# Substitutions in an antibody against an archaeal PadR protein

The target is a PadR-family transcription regulator from a Thermoprotei archaeon, possibly just one domain of it.

Target sequence: MCYSDKYCRGPHLIKDIPVRGLMRIAILSIIKQKPVYGSEIHQIVRNKIGLDVPKSIIYILLRRMERNGFIISNWDVSGSGPAKRVYRITDMGLEYLNDSIDRLRKVVPIISNIIDIFEKGDRNE

The binder is an antibody Fv with a heavy chain (HC) and a light chain (LC).

Starting sequences: VH: QVQLVESGGGLVKPGGSLRLSCAASGFTRPIKSMSWVRQAPGKGLEWVGRISKPSSGATTDYAAPVKGRFTFSRDDSKNTLYLQMSSLKTEDTALYYCTTFEFDPDGLGLIKFYWGQGTLVTVSS VL: DIQMTQSPSSLSASVGDRVTITCRASQSIGSRLNWYQQKPGKAPKFLIYAASNLAGGVPSRFRGSGSGTDFTLTISSLQPEDFATYYCQQTNILPSTFGQGTKVEIK

A model of the two together, with the target as the first chain:
């Protein structure tokens, strides 16, 4: 029960939103914008989304998504320096991304409503 | 139960026209890209074409033997895919399947593919 | 267009046998290859997508492998319900194309 304390954080419930599903959506959203290198993906996830995960996690997810047919990769040898792996979204990946975004749009207000219920006891003070 | 049901097949003379329908039911999310695949009696599978769902307008892609003679359309309010066939030839004789897919909500990027039972088109003088 | 060539066209096998079917693409398709099973008078059944991923409900005796131009479907211990025609399909470049099929028959 939430009472007197503005920070009704009672049972120390971990508001841990499943990061793995959001990471896939984030990575595909980045790749959809333009073909990108894995290092660019890691930078954008850190800087725009605020998730400080090891690069190895990004590459594991990229490998899984490529195996699942959502992305493809090619070596880019056009620039100076060593060849870099460039990732591109597939037709199936785009369908998956669009479906995932539609579901995410439905979840956001549900999350807001749950938070509002938790905070309900603090309002009429 | 997810289900695809084709209809509209029948006997038609060369040069004739026919309209096939594919009714989708049991899907809980918007129908993804839909395709037609045909199988001539005693022969293998042949891709006929696909229609993507519209993000800004549906795109269609046709196999060379049917391009210019077959037209896809879809009515997402009825979850129905249509195949308008014209200038039919004896080599168009086949069992026509519609297909689509869905992402398993509990799986990490798993894809389920759905096929109807087919509707028979016979082009014979 | 990408031509898909299956080998063999047909084979005879006994229950319990290990069965191997190959599919070769006329150019690289990465891993964008599906496998289907079809029994007479029935619609095709989806087995494997993206070369190696089993569809839900498909028994683990089915295994897909390969990338580029050469792909393999393996049934580790053939069961009575596995006698069917098997098709590969490339989904990398439109128009999508199927192999000619491989009929697996009872010896």
């Amino acid at each position: 029960m939430c009472y007197s304390d503005k920070y009704c954080r009672g049972p120390h419930l971990i508001k841990d939103i499943p990061v793995r599903g959001l990471m896939r959506i984030a990575i595909l959203s980045i790749i959809k914008q333009k073909p990108v290198y894995g290092s660019e993906i890691h930078q954008i996830v850190r800087n725009k989304i605020g998730l400080d995960v090891p690069k190895s996690i990004i590459y594991i997810l990229l490998r899984r998504m490529e195996r699942n047919g959502f992305i493809i990769s090619n070596w880019d040898v056009s620039g100076s320096g060593p060849a870099k792996r460039v990732y591109r979204i597939t037709d199936m990946g785009l369908e998956y991304l669009n479906d995932s975004i539609d579901r995410l749009r439905k979840v956001v207000p549900i999350i807001s409503n749950i938070i509002d219920i938790f905070e309900k006891g603090d309002r009429n003070e | 139960q997810v289900q695809l049901v084709e209809s509209g097949g029948g006997l038609v003379k060369p040069g004739g026209s026919l309209r096939l329908s594919c009714a989708a039911s049991g899907f809980t999310r918007p129908i993804k890209s839909m395709s037609w695949v045909r199988q001539a009696p005693g022969k293998g599978l042949e891709w006929v074409g696909r229609i993507s769902k519209p993000s800004s307008g549906a795109t269609t892609d046709y196999a060379a033997p049917v391009k210019g003679r077959f037209t896809f359309s879809r009515d997402d309010s009825k979850n129905t895919l249509y195949l308008q066939m014209s200038s039919l030839k004896t080599e168009d004789t086949a069992l026509y399947y519609c297909t689509t897919f869905e992402f398993d909500p509990d799986g990490l990027g798993l894809i389920k593919f759905y096929w109807g039972q087919g509707t028979l088109v016979t082009v014979s003088s | 267009d990408i031509q898909m060539t299956q080998s063999p066209s047909s084979l005879s096998a006994s229950v319990g046998d290990r069965v191997t079917i190959t599919c070769r693409a006329s150019q690289s398709i990465g891993s964008r290859l599906n496998w289907y099973q079809q029994k007479p008078g029935k619609a095709p059944k989806f087995l494997i997508y993206a070369a190696s991923n089993l569809a839900g409900g498909v028994p683990s005796r089915f295994r897909g492998s390969g990338s580029g131009t050469d792909f393999t479907l393996t049934i580790s211990s053939l069961q009575p319900e596995d006698f069917a025609t098997y098709y590969c399909q490339q989904t990398n470049i439109l128009p999508s194309t199927f192999g000619q099929g491989t009929k697996v028959e009872i010896k």

Numbering is sequential along each chain, and residues without an HC or LC label belong to the target. The site centres on a helical face bearing acidic Asp91, Glu95 and Asp99 alongside hydrophobic Met92 and Tyr96, and extends to the stretch from Arg67 to Phe70.

All structures are predictions, and effects on binding are computed from their interfaces rather than measured. Each mutant is built on, and compared with, the best design so far, called the template.

## Lysine in place of LC Arg32

LC Arg32, in CDR-L1, rests against Thr90. With lysine there, predicted affinity is far lower. The mutant cannot be placed reliably, so the cause is unclear, but preserving the charge is evidently not enough.

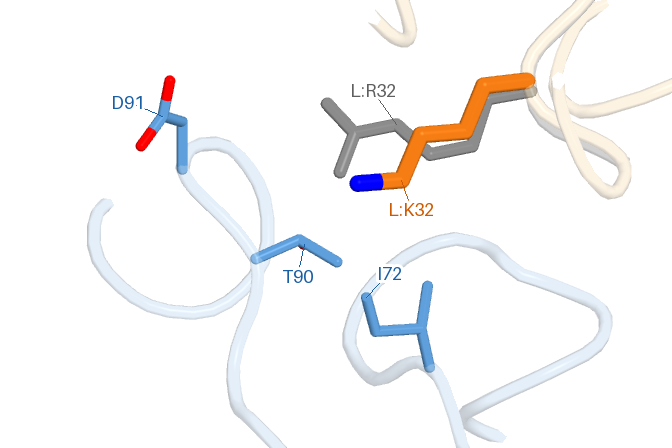
Lysine in place of LC Arg32, overlaid on the template's pose near Ile72, Thr90 and Asp91, with the old side chain gray, the new orange and the target blue. Each close-up shows one of several predicted models, with close polar atoms joined by dashes; the description keeps to bonds found in a majority of the models.

## Glycine in place of LC Ala50

Glycine removes the methyl group that LC Ala50, in CDR-L2, sets against Asn68. The modelled interaction gets much weaker. No dependable pose emerges, though lost packing and a looser backbone are plausible causes.

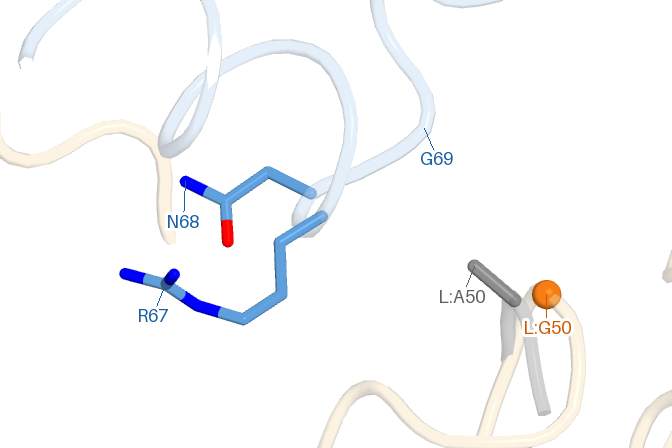
Glycine in place of LC Ala50, beside Arg67, Asn68 and Gly69.

## Arginine in place of HC Ser56, phenylalanine in place of HC Pro105

HC Ser56, in CDR-H2, has no consistent contact, while HC Pro105, in CDR-H3, grazes Arg103. Together, the substitutions are predicted to weaken binding. The pose is uncertain, and neither can be blamed individually.

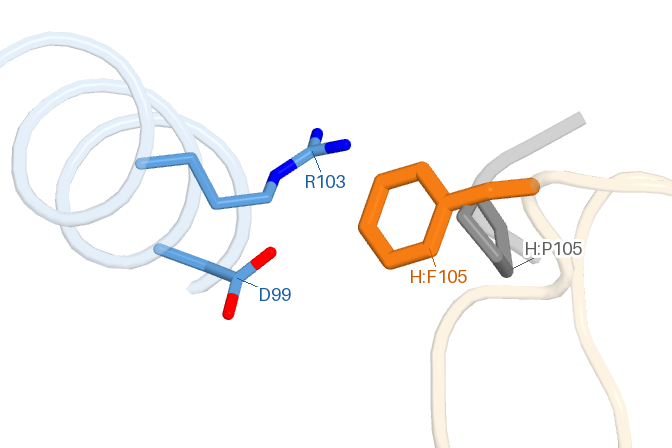
Phenylalanine in place of HC Pro105, overlaid on the template's pose near Asp99 and Arg103.

## Aspartate in place of HC Gly109

HC Gly109, in CDR-H3, brushes Asn68, Phe70 and Tyr96. Aspartate leaves predicted affinity about level, and the template stays. The carboxylate forms salt bridges with Arg24 and Arg64 and a hydrogen bond with Asn68, but the cost of shedding its water may cancel their benefit.

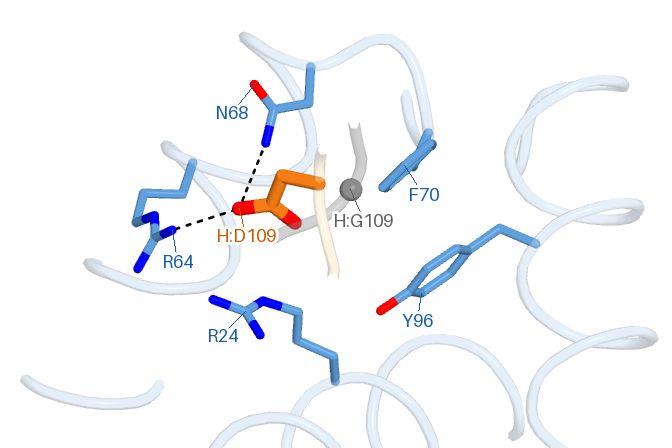
Aspartate in place of HC Gly109, among Arg24, Arg64, Asn68, Phe70 and Tyr96.

## Proline in place of HC Lys53, arginine in place of LC Ser96

HC Lys53, in CDR-H2, skims Glu95 and Asp102, and LC Ser96, in CDR-L3, makes no regular contact. The pair brings a predicted gain, and both enter the template.

The proline lies against Glu95, the arginine just reaches Asp91, and HC Ser55 gains a backbone hydrogen bond to Asn98. A stiffer loop or a favorable charge pairing could be responsible; the two effects cannot be separated.

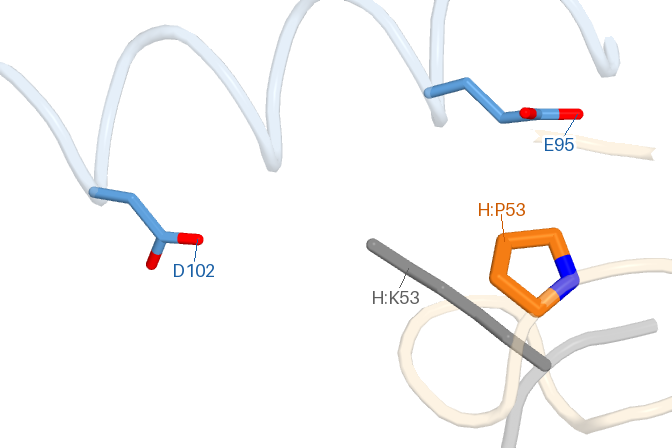
Proline in place of HC Lys53, near Glu95 and Asp102.

## Glutamate in place of HC Ser33

HC Ser33, in CDR-H1, hydrogen-bonds to Glu95 through both backbone and side chain. Glutamate makes the modelled interaction weaker. Only the backbone bond survives, and the new carboxylate sits close to Glu95, which probably repels it. The HC Ser55 bond to Asn98 also disappears.

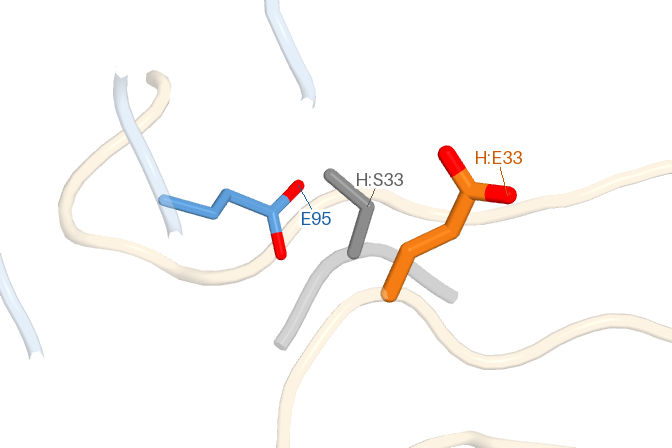
Glutamate in place of HC Ser33, next to Glu95.

## Lysine in place of LC Arg32, on the updated template

LC Arg32 now only grazes Ile72. Lysine again gives a predicted loss, though a smaller one. It touches Ile72 and Thr90 lightly, and these faint contacts do not explain the drop.

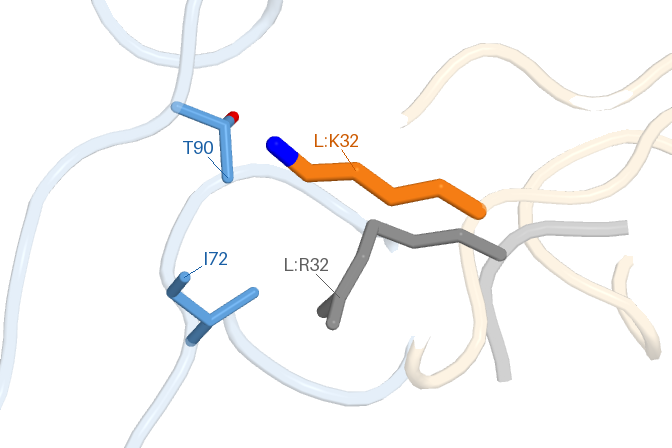
Lysine in place of LC Arg32, beside Ile72 and Thr90.

## Tryptophan in place of HC Ile111

HC Ile111, in CDR-H3, is in light contact with Phe70 and Met92. Tryptophan is predicted to weaken binding sharply. There is no trustworthy pose to inspect, but the indole may be too bulky for this space.

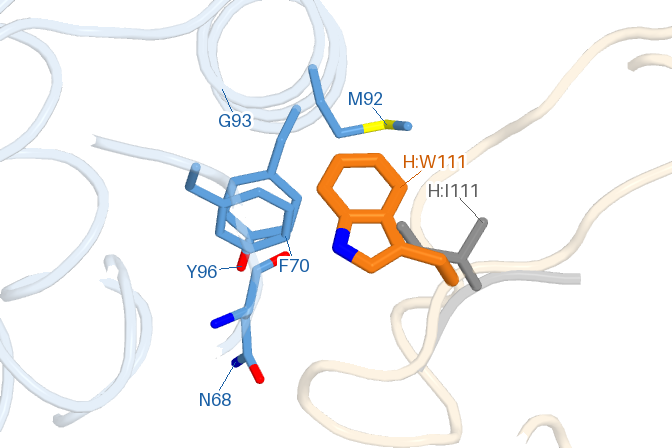
Tryptophan in place of HC Ile111, overlaid on the template's pose among Asn68, Phe70, Met92, Gly93 and Tyr96.

## Asparagine in place of LC Ser31

LC Ser31, in CDR-L1, has no lasting contact with the target. Predicted affinity is higher with asparagine, which is carried forward. Its amide hydrogen-bonds to the backbone of Glu66, probably spanning a gap too wide for serine without adding charge.

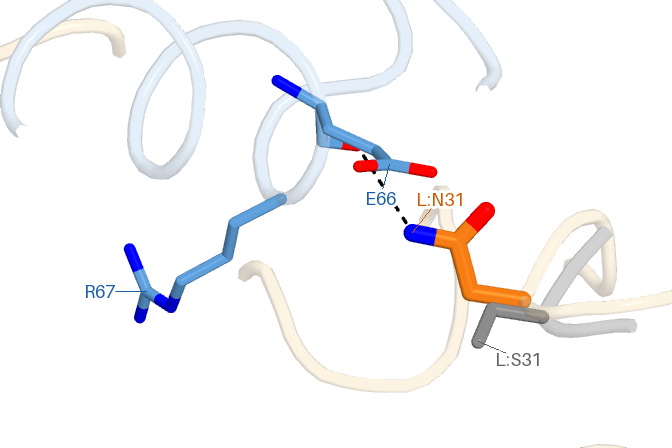
Asparagine in place of LC Ser31, near Glu66 and Arg67.

## Phenylalanine in place of HC Pro105

HC Pro105 still just brushes Arg103. Phenylalanine, this time alone, makes little predicted difference and is not kept. Its ring meets Tyr96, Asp99 and Arg103, but losing proline's rigidity may offset the extra packing.

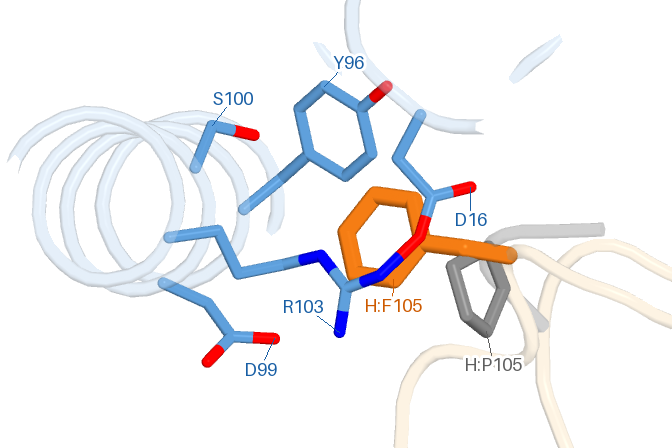
Phenylalanine in place of HC Pro105, with Asp16, Tyr96, Asp99, Ser100 and Arg103.

## Histidine in place of HC Pro53

HC Pro53 touches Glu95 lightly in the current template. Histidine produces a predicted loss. It skims Asp102 instead, and HC Lys32 gains a salt bridge to that residue, but the HC Ser55 bond to Asn98 breaks. Proline may therefore help mainly by shaping the loop.

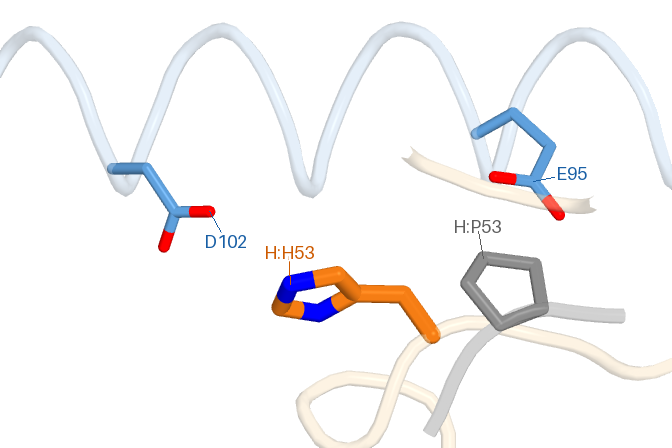
Histidine in place of HC Pro53, near Glu95 and Asp102.

## Leucine in place of LC Arg32

LC Arg32 now leans on Ile72. With leucine, the modelled interaction gets stronger, and this mutant becomes the template.

Leucine nestles against Gly69, Ile72 and Thr90, while HC Glu102 no longer sits close to the like-charged Asp99. Given the lysine results, this uncharged patch seems to prefer a compact hydrophobic side chain to a long, charged one.

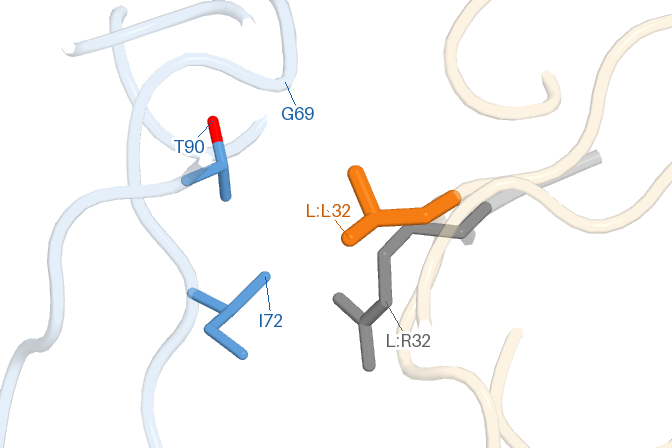
Leucine in place of LC Arg32, against Gly69, Ile72 and Thr90.

## Glutamine in place of HC Ser55

HC Ser55, in CDR-H2, makes the backbone hydrogen bond to Asn98. Predicted affinity is essentially unchanged with glutamine, so serine stays. Glutamine merely brushes Asn98, suggesting that the bond contributes little by itself.

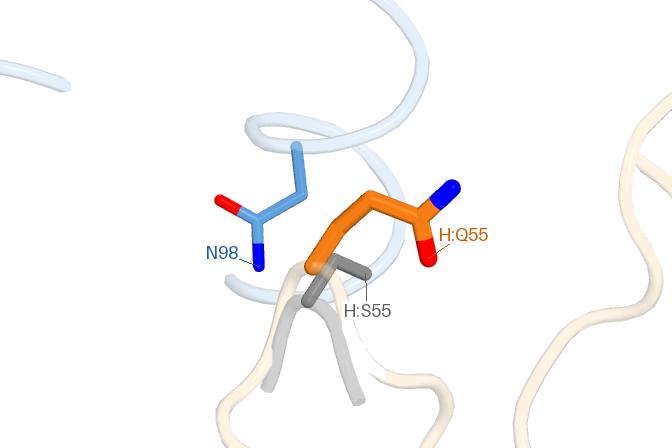
Glutamine in place of HC Ser55, beside Asn98.

## Phenylalanine in place of LC Asn92

LC Asn92, in CDR-L3, makes glancing contact with Ile72. Phenylalanine brings no clear predicted gain or loss and is left behind. The ring settles against Ile72 but may add little where LC Leu32 already covers that residue.

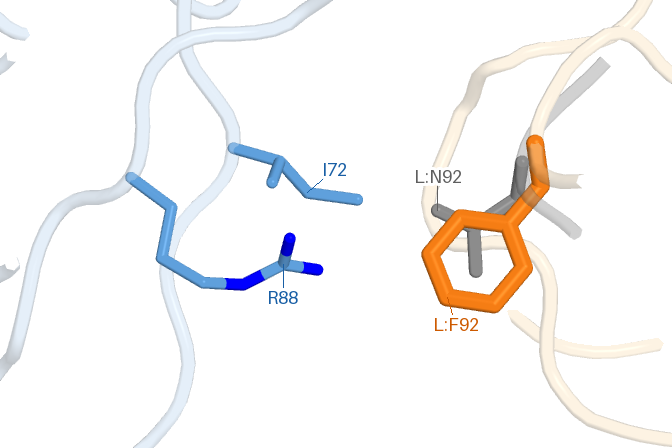
Phenylalanine in place of LC Asn92, near Ile72 and Arg88.

## Tyrosine in place of LC Gly30

LC Gly30, in CDR-L1, has no stable contact. Tyrosine is predicted to strengthen binding and joins the template.

It lies across Ile72 and Asn74 on a target strand and hydrogen-bonds to Asn74. An aromatic ring with a polar tip suits this mixed surface, apparently outweighing the loss of the HC Arg50 salt bridge to Asp91 and the HC Ser55 bond to Asn98.

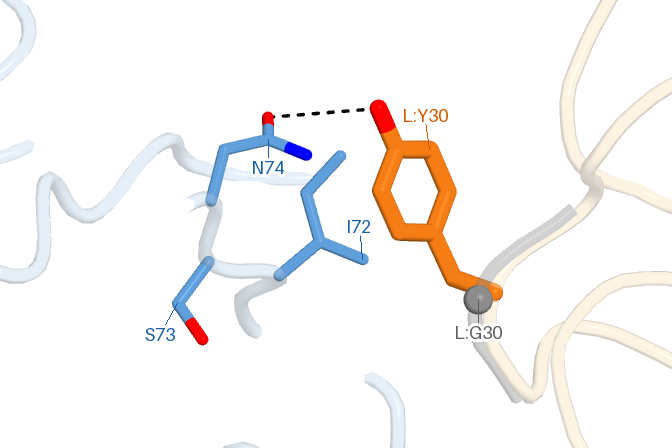
Tyrosine in place of LC Gly30, alongside Ile72, Ser73 and Asn74.

## Arginine in place of HC Ser56

HC Ser56 now hydrogen-bonds to Asn98. With arginine alone, the modelled interaction holds steady, and the template is retained. Arginine lies along Glu95 and Asn98 and forms a salt bridge with Glu95, while HC Arg50 regains Asp91. These gains may only repay the lost hydrogen bond and the cost of ordering a long side chain.

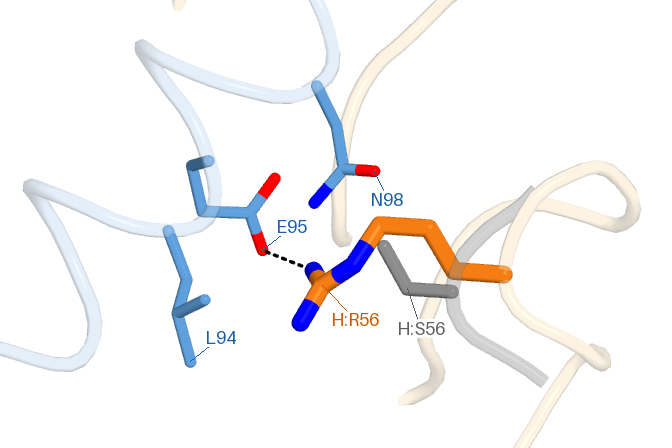
Arginine in place of HC Ser56, near Leu94, Glu95 and Asn98.

## The resulting design

The best design carries HC Pro53 together with LC Tyr30, Asn31, Leu32 and Arg96. Its predicted affinity is far higher than at the start, and its interface is modelled with confidence.

Final sequences: VH: QVQLVESGGGLVKPGGSLRLSCAASGFTRPIKSMSWVRQAPGKGLEWVGRISPPSSGATTDYAAPVKGRFTFSRDDSKNTLYLQMSSLKTEDTALYYCTTFEFDPDGLGLIKFYWGQGTLVTVSS VL: DIQMTQSPSSLSASVGDRVTITCRASQSIYNLLNWYQQKPGKAPKFLIYAASNLAGGVPSRFRGSGSGTDFTLTISSLQPEDFATYYCQQTNILPRTFGQGTKVEIK

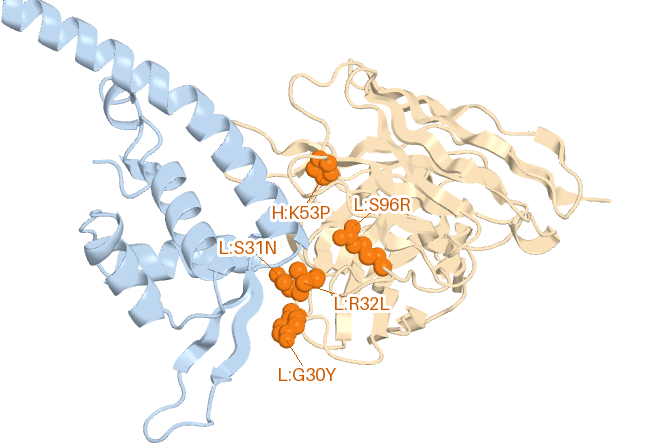
The final complex, with the target pale blue, the binder pale orange and the substituted side chains as orange spheres.

## What this target wants from a binder

The predictions favor a hydrophobic CDR-H3 on the helical face. HC Phe101, Phe103 and Ile111 gather around Met92, with HC Phe103 also reaching Phe70 and Tyr96, and HC Leu108 meets Arg24. The acidic residues take basic or hydrogen-bonding partners: HC Arg29 and Lys32 for Asp99, LC Arg96 for Asp91, and the small hydroxyl of HC Ser33 for Glu95. Nearby, HC Pro53 is preferred to histidine.

The clearest predicted gains from single substitutions come from CDR-L1. They favor a polar-tipped aromatic at LC 30 for Ile72 and Asn74, an amide at LC 31 for the backbone of Glu66 and Arg67, and a branched hydrophobic side chain at LC 32.

The models argue against glutamate at HC 33, tryptophan at HC 111, glycine at LC 50 and lysine at LC 32. Extra salt bridges or aromatic contacts elsewhere often leave predicted affinity unchanged, so a new contact is best weighed against what it displaces.